# Designing a Three-Helix Grip on an Archaeal PUA Domain

## The starting interface

The target was a PUA domain-containing protein from Archaea; PUA domains are best known for binding RNA. The binder was a 92-residue minibinder.

Target sequence: MPKDDSLLTAAETMANEWSVRKRRPVRRKHIAPLLKRLEVDLAIDLNVDGAFLEMAEYGPWSMVFVDRTPLVFELVDEDDERRVFLTLRGFLGHMDAMKWVEVDHGAIPFLMNGADCMVAGVHASEPSVKAGDLVWIRDMTHKRPLALGWAMDDGEIMVEKTKGKGIKTVHWVGDELWEME

Starting design: SLLEKLFNDLDNDEEIKKLSDKIKKKIKERVKLGVEYLKTGSEEIMEEIAKAFYKIRLMAGKKGREKIKKILYNVMKKVFKEVKEEEEKENQ

This is the structural model for those sequences.
Amino acid sequence: MPKDDSLLTAAETMANEWSVRKRRPVRRKHIAPLLKRLEVDLAIDLNVDGAFLEMAEYGPWSMVFVDRTPLVFELVDEDDERRVFLTLRGFLGHMDAMKWVEVDHGAIPFLMNGADCMVAGVHASEPSVKAGDLVWIRDMTHKRPLALGWAMDDGEIMVEKTKGKGIKTVHWVGDELWEME
Amino acid sequence: SLLEKLFNDLDNDEEIKKLSDKIKKKIKERVKLGVEYLKTGSEEIMEEIAKAFYKIRLMAGKKGREKIKKILYNVMKKVFKEVKEEEEKENQ
């Protein structure tokens, strides 16, 4: 049996389907369009003044590292449209962002396993949430980021439904991206 | 006790039996944390749960990752059910 320290070896590298590639420093003007998308879509101001900025590829995603922490990603959706969002570590600094969905206490251990979010666990939704949006999931008590993914229903419908999947999870606290570095 | 019942169920589960002893030990630690989290809502325990899931997936390797996710999902369903039932008995 390998020791915990040896989990950072070949097994971890081979087990991670996606890896960080083409990581390089960039200037603020290079990421300015992404910052504008975050402002428009999430109503946040991601202040990167004085920060060390990098971009990289992570599977099919593009990512922005701010002071060596991955805070922003960009992907192409099923309609070939580019989407820009924060990572969960990014949401830790912007918990007033739009596009949130709140879940009750009982849902959290399932989300930490990477499960899709079932509507039965949904307590509330930010009013602008629509089916097809990227949304972030937070606990109802402390408002802490838990997971994020694709909304399968409008927010008000998710709150009213009692059965079925509400959000298809793509990134969660405890996944490879969360544990990066 | 609740944990004793849950651990006995794990020891007798045919898919869990096939896992290495190290992984089975981590699953039991995860179950204990899950029970405590469902009862308390502690943020510190939430972070420990996330780390435990990550470590279990690493130990399972690339080929075992999807199977271990399914196993853990079913384990957490059982934990949730047992904690809910225990709380209902205590409230009667």
């Amino acid at each position: 049996m390998p020791k915990d320290d040896s989990l950072l070896t070949a097994a971890e590298t081979m087990a991670n389907e996606w890896s960080v590639r083409k990581r390089r420093p960039v200037r603020r003007k290079h990421i300015a369009p992404l910052l504008k998308r975050l402002e428009v879509d999430l109503a946040i101001d991601l202040n990167v003044d004085g920060a060390f900025l990098e971009m990289a590829e992570y599977g099919p995603w593009s990512m922005v590292f701010v002071d060596r922490t991955p805070l922003v990603f960009e992907l192409v959706d099923e309609d070939d449209e580019r989407r820009v969002f924060l990572t969960l570590r990014g949401f830790l600094g912007h918990m007033d962002a739009m596009k949130w969905v709140e879940v009750d206490h009982g849902a959290i251990p399932f989300l930490m396993n990477g499960a899709d979010c079932m509507v039965a666990g949904v307590h509330a939704s930010e009013p602008s949430v629509k089916a097809g949006d990227l949304v972030w999931i937070r606990d109802m008590t402390h408002k802490r980021p838990l997971a994020l993914g694709w909304a399968m229903d409008d927010g008000e419908i998710m709150v009213e439904k009692t059965k079925g999947k509400g959000i298809k999870t793509v990134h969660w606290v405890g996944d490879e991206l969360w544990e990066m570095e | 006790s609740l944990l004793e019942k849950l651990f006995n169920d794990l020891d007798n589960d045919e898919e869990i039996k096939k896992l290495s002893d190290k992984i089975k030990k981590k699953i039991k630690e995860r179950v204990k944390l899950g029970v405590e989290y469902l009862k308390t809502g502690s943020e510190e325990i939430m972070e420990e749960i996330a780390k435990a899931f990550y470590k279990i997936r690493l130990m399972a390797g690339k080929k075992g990752r999807e199977k271990i996710k399914k196993i853990l999902y079913n384990v957490m369903k059982k934990v949730f059910k047992e904690v809910k039932e225990e709380e209902e008995k205590e409230n009667q």

Binder helices 2, 3 and 4 lay against the target. From helix 2, Tyr37 and Leu38 covered target His105, Ile108 and Pro109. On helix 3, Met46, Ile49, Ala50 and Phe53 formed a mostly greasy strip over target Ile108, Met112 and Val173, flanked by Glu43 near target Arg144 and Arg57 near target Glu176. On helix 4, Tyr73, Met76, Lys77 and Phe80 gathered around target Phe110, while Lys62 and Arg65 paired with target Glu17 and Glu176.

Both the structures and the effects on binding described here were computed, the latter from how a structure prediction model scored each interface; nothing was measured, and whether any design binds is unknown.

## Helices 2 and 3, from His105 to Val173

The first step combined M46L/A50L/L58Y. Met46 had packed on target Ile108 and Leu146, and Ala50 on target Val173, while Leu58 had no steady target contact. The result was a large predicted loss, and the working design stayed as it was. The model found no placement it could trust, so new contacts cannot be read. One possible reason is size: leucine at 50 is much bulkier than the alanine that had fitted beside Val173.

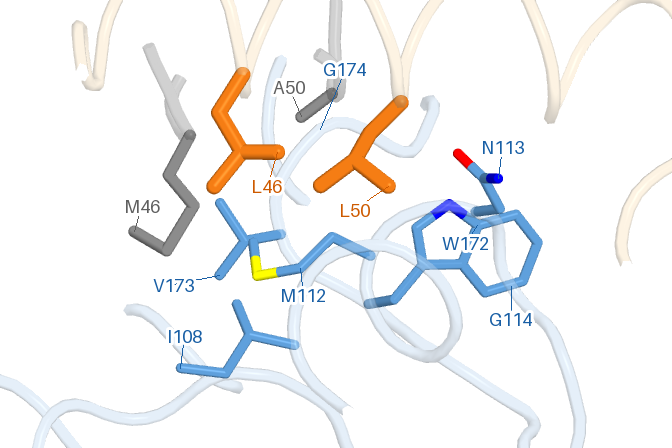
Close-up of M46L and A50L, with the old side chains in gray, the new ones in orange and target residues including Ile108, Met112 and Val173 in blue. Dashes in these pictures mark polar contacts in a single prediction; the description keeps to bonds found in a majority of the models.

The next step was Y37H/E43A/A50V. Tyr37 had covered target His105, Ile108 and Pro109 and hydrogen-bonded to His105 through its backbone. Glu43 had rested on target His142 and Arg144, and Ala50 on Val173. The variant was far inferior by the score and was set aside. Its pose, too, was unreliable. Alanine at 43 removed a negative charge near positively charged Arg144, which may have contributed.

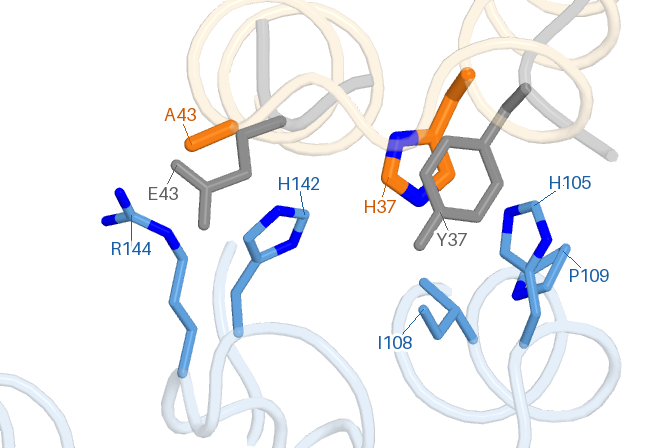
Close-up of Y37H and E43A near target His105, Ile108, Pro109, His142 and Arg144.

A50G/F53Y followed, altering Ala50 on target Val173 and Phe53 on target Met112 and Asn113. It ranked worse than the working design, which was kept. Gly50 made only light contact with Met112, Val173 and Gly174. Tyr53 hydrogen-bonded to the backbone of Asn113 and packed on Asn113 and Trp172, but no longer on Met112. Elsewhere, Tyr37 lost Pro109, Leu38 lost its backbone hydrogen bond to His105, and Arg57 lost its bond to the Gly174 backbone. These losses probably outweighed the new polar contact.

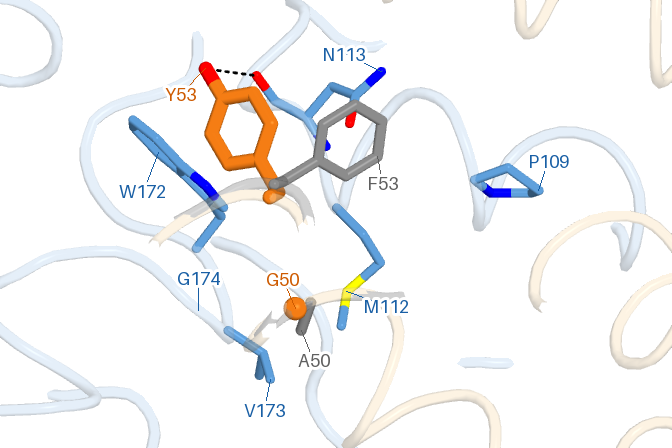
Close-up of A50G and F53Y, with target Pro109, Met112, Asn113, Trp172, Val173 and Gly174.

## Helix 4 and its neighbors

M59N/R65W/F80L came next. Met59 had no steady target contact, Arg65 formed a salt bridge with target Glu176, and Phe80 packed on target Gly106 and Phe110. This combination was predicted to diminish binding greatly, so none of it was carried forward. Without a dependable pose, the new contacts remain unknown. Leucine at 80 lacks the aromatic ring that had faced Phe110, a plausible part of the loss.

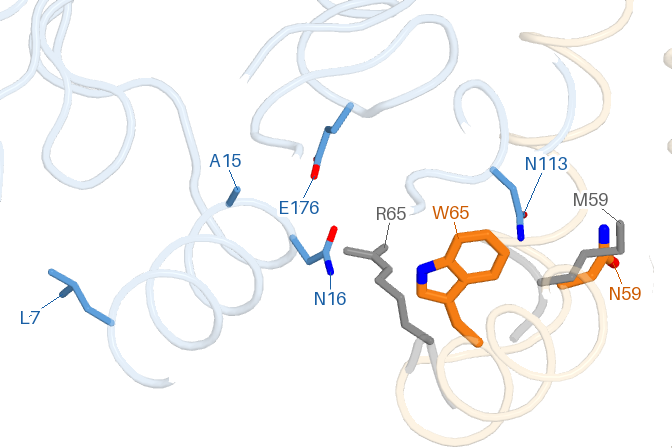
Close-up of M59N and R65W, with target residues including Asn16, Asn113 and Glu176.

In S20D/A50G, Ser20 sat in a loop away from the target, while Ala50 again started on Val173. The pair was inferior by the score, and the working design was unchanged. Asp20 still touched nothing steadily, and Gly50 only grazed Val173, Gly174 and Glu179. Arg30 gained a hydrogen bond to target Asn113 and Phe53 gained Trp172, but Glu43 lost His142, Lys62 lost its packing on Glu17, and Lys69 lost its backbone hydrogen bond to Asn113. The lost contacts may explain the drop.

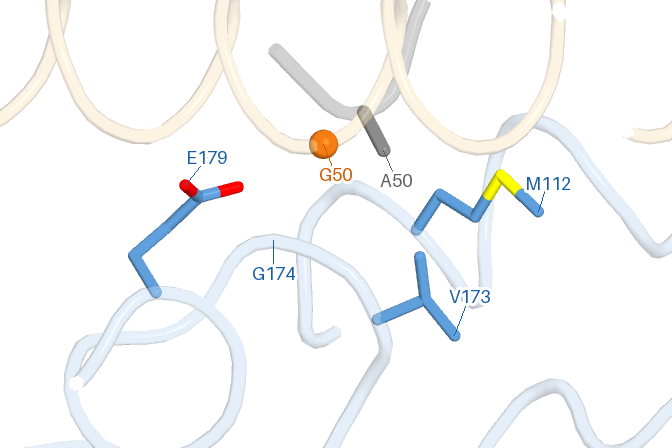
Close-up of A50G beside target Met112, Val173, Gly174 and Glu179.

The following step was F53L/M76L/K77Y. Phe53 had packed on target Met112 and Asn113, Met76 on Pro109 and Phe110, and Lys77 on Phe110. A predicted loss resulted, and all three substitutions were dropped. The model gave no firm account of the new contacts. Replacing Phe53 with leucine removed an aromatic ring, which may have weakened the packing there, though the other two changes could be responsible.

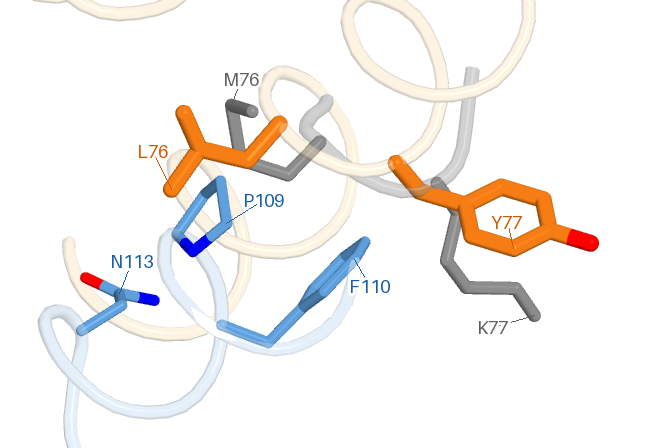
Close-up of M76L and K77Y around target Pro109, Phe110 and Asn113.

L38I/E43D/L72V made three conservative changes. Leu38 had packed on target Pro109 and hydrogen-bonded to His105 through its backbone, Glu43 had rested on His142 and Arg144, and Leu72 had only brushed Asn113. Even so, the variant ranked far worse, and the working design stood. Its predicted placement was too uncertain to interpret. Each substitution kept the general chemistry but altered shape or reach, so fit may matter here as much as character.

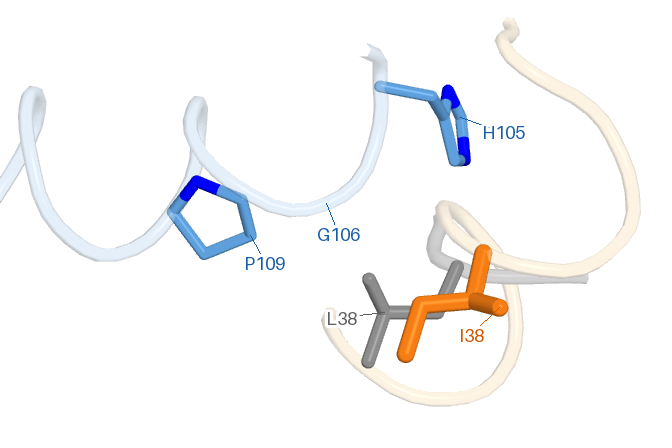
Close-up of L38I, with the variant laid onto the earlier design's pose near target His105, Gly106 and Pro109.

## Around Pro109 and Glu176

G34A/K51R changed two residues, on helices 2 and 3, that had no steady contact with the target. The pair was superior by the score, and both substitutions entered the working design. Neither new side chain gained a steady target contact; nearby, Ala50 picked up target Met112 as Ile49 lost it. The contacts therefore do not explain the gain. Alanine generally suits a helix better than glycine, so a steadier helix 2 is one possibility.

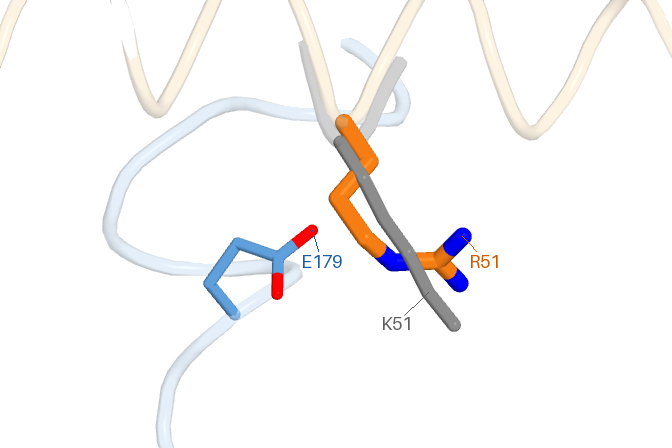
Close-up of K51R near target Glu179.

R57G/R65Y/F80T was tried on this updated design. Arg57 had hydrogen-bonded to the backbone of target Gly174, Arg65 had lightly touched Asn16 and Glu176, and Phe80 had packed on Gly106 and Phe110. The outcome was a large predicted loss, and nothing was kept. No trustworthy pose emerged. Glycine has no side chain with which to replace Arg57's hydrogen bond, a likely contributor that this combination cannot isolate.

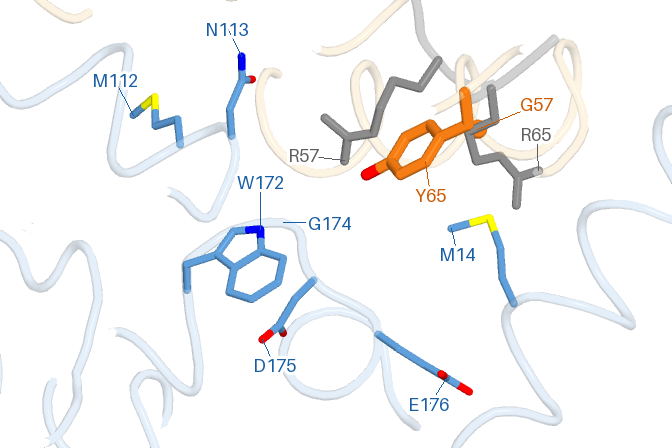
Close-up of R57G and R65Y, with target residues including Asn113, Gly174, Asp175 and Glu176.

Next came Y37I/I49L/R65E. Tyr37 had packed on target His105, Ile108 and Pro109, Ile49 had barely reached Met112, and Arg65 had lightly touched Asn16 and Glu176. The trio was predicted to boost binding by a large margin, and all three substitutions were carried forward. The pose shifted: Ile37 packed on Ile108 and Pro109, Leu49 on Pro109, and Ala34 also gained Pro109. This greasy cluster may account for the improvement. Glu65, by contrast, sat near like-charged Glu176, which does not help to explain it.

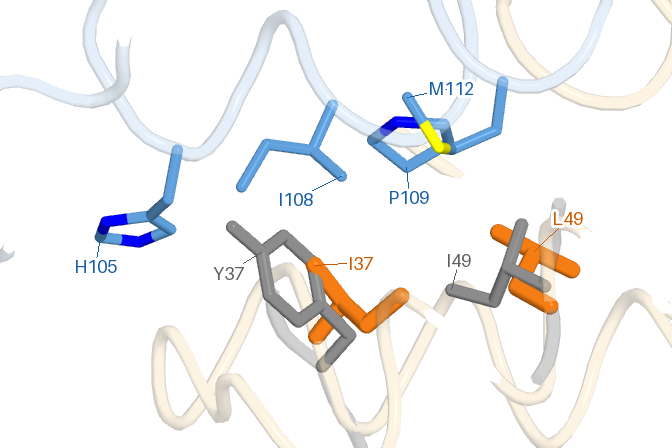
Close-up of Y37I and I49L, with the old binder laid onto the new pose near target His105, Ile108, Pro109 and Met112.

L38R/E47D then altered Leu38, which had packed on target Gly106 and Pro109 and hydrogen-bonded to His105 through its backbone, and Glu47, which had formed a salt bridge with Arg144. The variant ranked far worse and was not adopted. The pose shifted, Arg38 only skimmed His105 and Gly106, and Ala50 lost Met112. Asp47 kept its salt bridge. A charged arginine was probably a poor substitute for leucine against Pro109.

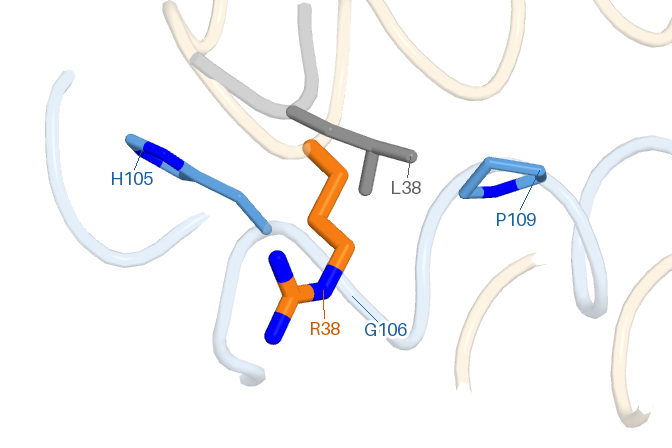
Close-up of L38R near target His105, Gly106 and Pro109.

## From Phe110 to the edge at Glu179

In K62P/M76N, Lys62 no longer had a steady target contact in the working design, while Met76 packed on target Pro109 and Phe110. The score was essentially unchanged, and neither substitution was carried forward. Pro62 made no steady contact. Asn76 kept both of Met76's partners and hydrogen-bonded to the Pro109 backbone. Arg30 gained bonds to the backbones of Pro109 and Met112, and Glu47 reached Trp178, but Ile37 lost Pro109, Phe53 lost Met112 and Tyr54 lost Asp175. Gains and losses may simply have balanced.

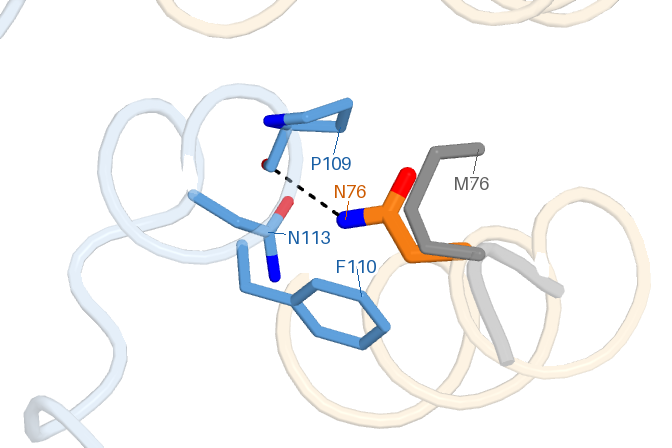
Close-up of M76N beside target Pro109, Phe110 and Asn113.

A50G/E85K brought glycine back to position 50, where Ala50 now packed on target Met112 and Val173; Glu85 had no steady target contact. The pair was far inferior by the score, leaving the working design in place. Gly50 lightly touched Met112, Val173 and Gly174, and Lys85 touched nothing steadily. Glu47 gained Trp178 and Leu49 gained Met112, so the contacts do not account for so large a loss.

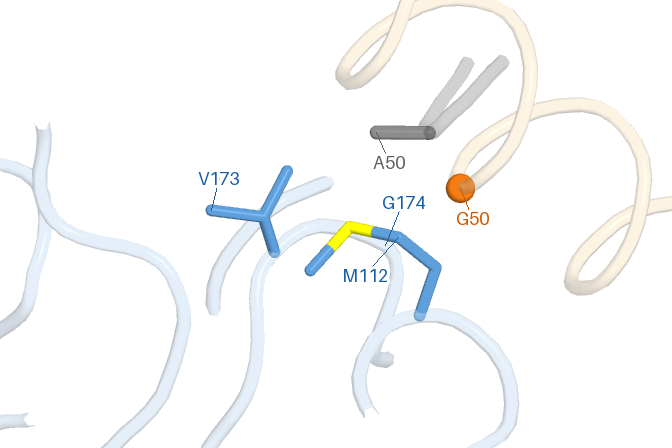
Close-up of A50G near target Met112, Val173 and Gly174.

I37Y/M76Q/F80P restored tyrosine at 37, where isoleucine had packed on target Ile108 and Pro109. It also replaced Met76, on Pro109 and Phe110, and Phe80, on Gly106 and Phe110. Binding was predicted to diminish greatly, and the variant was discarded. The binder adopted a different pose: Tyr37 hydrogen-bonded to Asp139 and packed on Asp139, His142 and Arg144, Gln76 met Phe110 and Met118, and Pro80 had no steady contact. Proline fits poorly within a helix, which may have contributed.

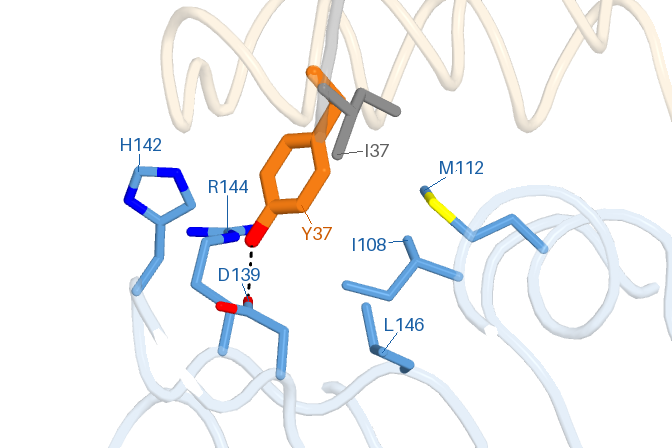
Close-up of I37Y, with the old binder laid onto the new pose near target residues including Ile108, Asp139, His142 and Arg144.

A50G/L58K/K62P joined two substitutions seen before with a new one. Ala50 had packed on target Met112 and Val173, while Leu58 and Lys62 had no steady target contact. The combination ranked better, and all three changes joined the working design. Lys58 packed on Glu176 and formed a salt bridge with it; Gly50 and Pro62 made only light contacts. Glu47 gained Val173 and Trp178, and Leu49 gained Met112. The new pairing of opposite charges at Glu176 is the likeliest reason, although L58K was not tested alone.

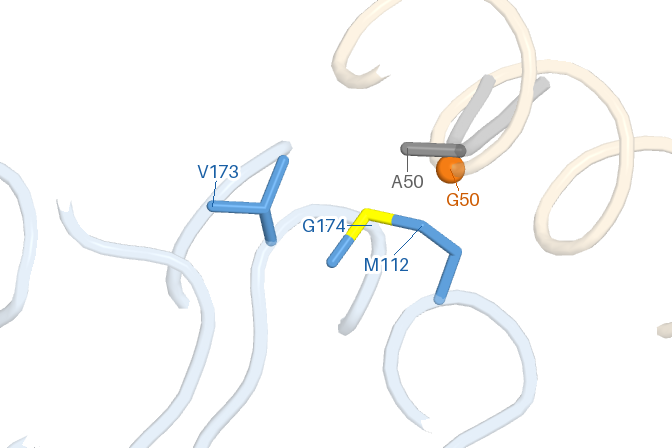
Close-up of A50G against target Met112, Val173 and Gly174.

K32E/F53Y/M76N changed Lys32, which had no steady target contact, Phe53 on target Met112 and Asn113, and Met76 on Pro109 and Phe110. The variant was inferior by the score, and the working design was retained. Glu32 stayed clear of the target, Tyr53 kept Asn113 but lost Met112, and Asn76 held its partners and bonded to the Pro109 backbone. Arg30 gained bonds to Asn113 and the Met112 backbone, and Leu49 gained Ile108. Against that, Ile37 lost Pro109, Arg51 lost Glu179 and Arg57 lost the Gly174 backbone. Tyrosine's polar hydroxyl may suit the site near Met112 less well than phenylalanine.

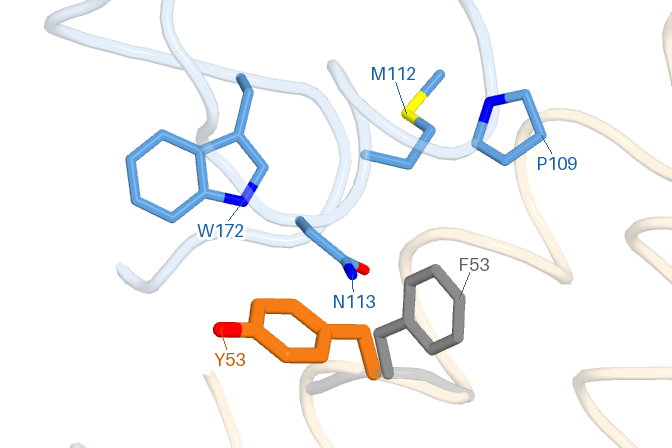
Close-up of F53Y near target Pro109, Met112, Asn113 and Trp172.

## What this target wants from a binder

The overall best was the working design carrying G34A/Y37I/I49L/A50G/K51R/L58K/K62P/R65E, predicted to be far superior to the start.

Final design: SLLEKLFNDLDNDEEIKKLSDKIKKKIKERVKLAVEILKTGSEEIMEELGRAFYKIRKMAGPKGEEKIKKILYNVMKKVFKEVKEEEEKENQ

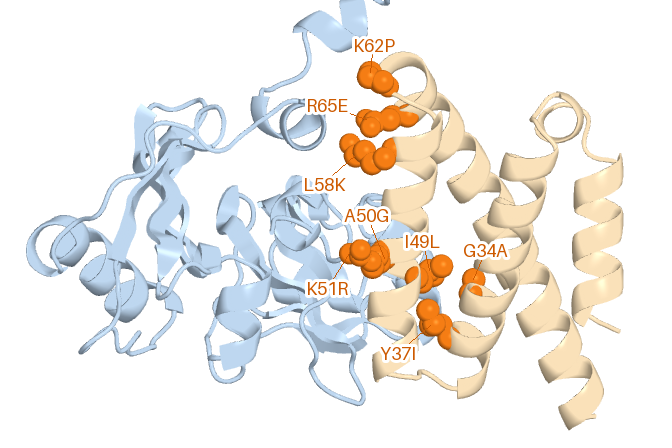
The whole final complex, with the target in pale blue, the binder in pale orange and the side chains that differ from the start as orange spheres.

The predictions favor a greasy center with charged edges. Toward target Ile108, Pro109 and Met112, they favor isoleucine at 37, leucine at 38 and 49, methionine at 46 and phenylalanine at 53. Every replacement tried at 38, 46 or 53 accompanied a loss, though always alongside other changes.

Around target Phe110, Tyr73, Met76, Lys77 and Phe80 carry the contact. Phenylalanine at 80 looks worth keeping, since leucine, threonine and proline all appeared in much weaker variants. Position 76 is less clear: asparagine kept its contacts and once left the score unchanged.

At the edges, the predictions favor acids at 43 and 47 near target Arg144, and basic residues at 51 and 58 near target Glu179 and Glu176. Arg57 adds a hydrogen bond to the Gly174 backbone. Glu65 is a puzzle: it bonds to target Asn16 yet sits near Glu176, and it arrived with other changes.

Position 50 calls for a small residue. Leucine and valine appeared only in much weaker variants, while glycine accompanied both losses and a gain, so its value seems to depend on its partners. The predictions advise against bulk at 50, charge at 38 and proline at 80, with the caution that none of these was tested alone.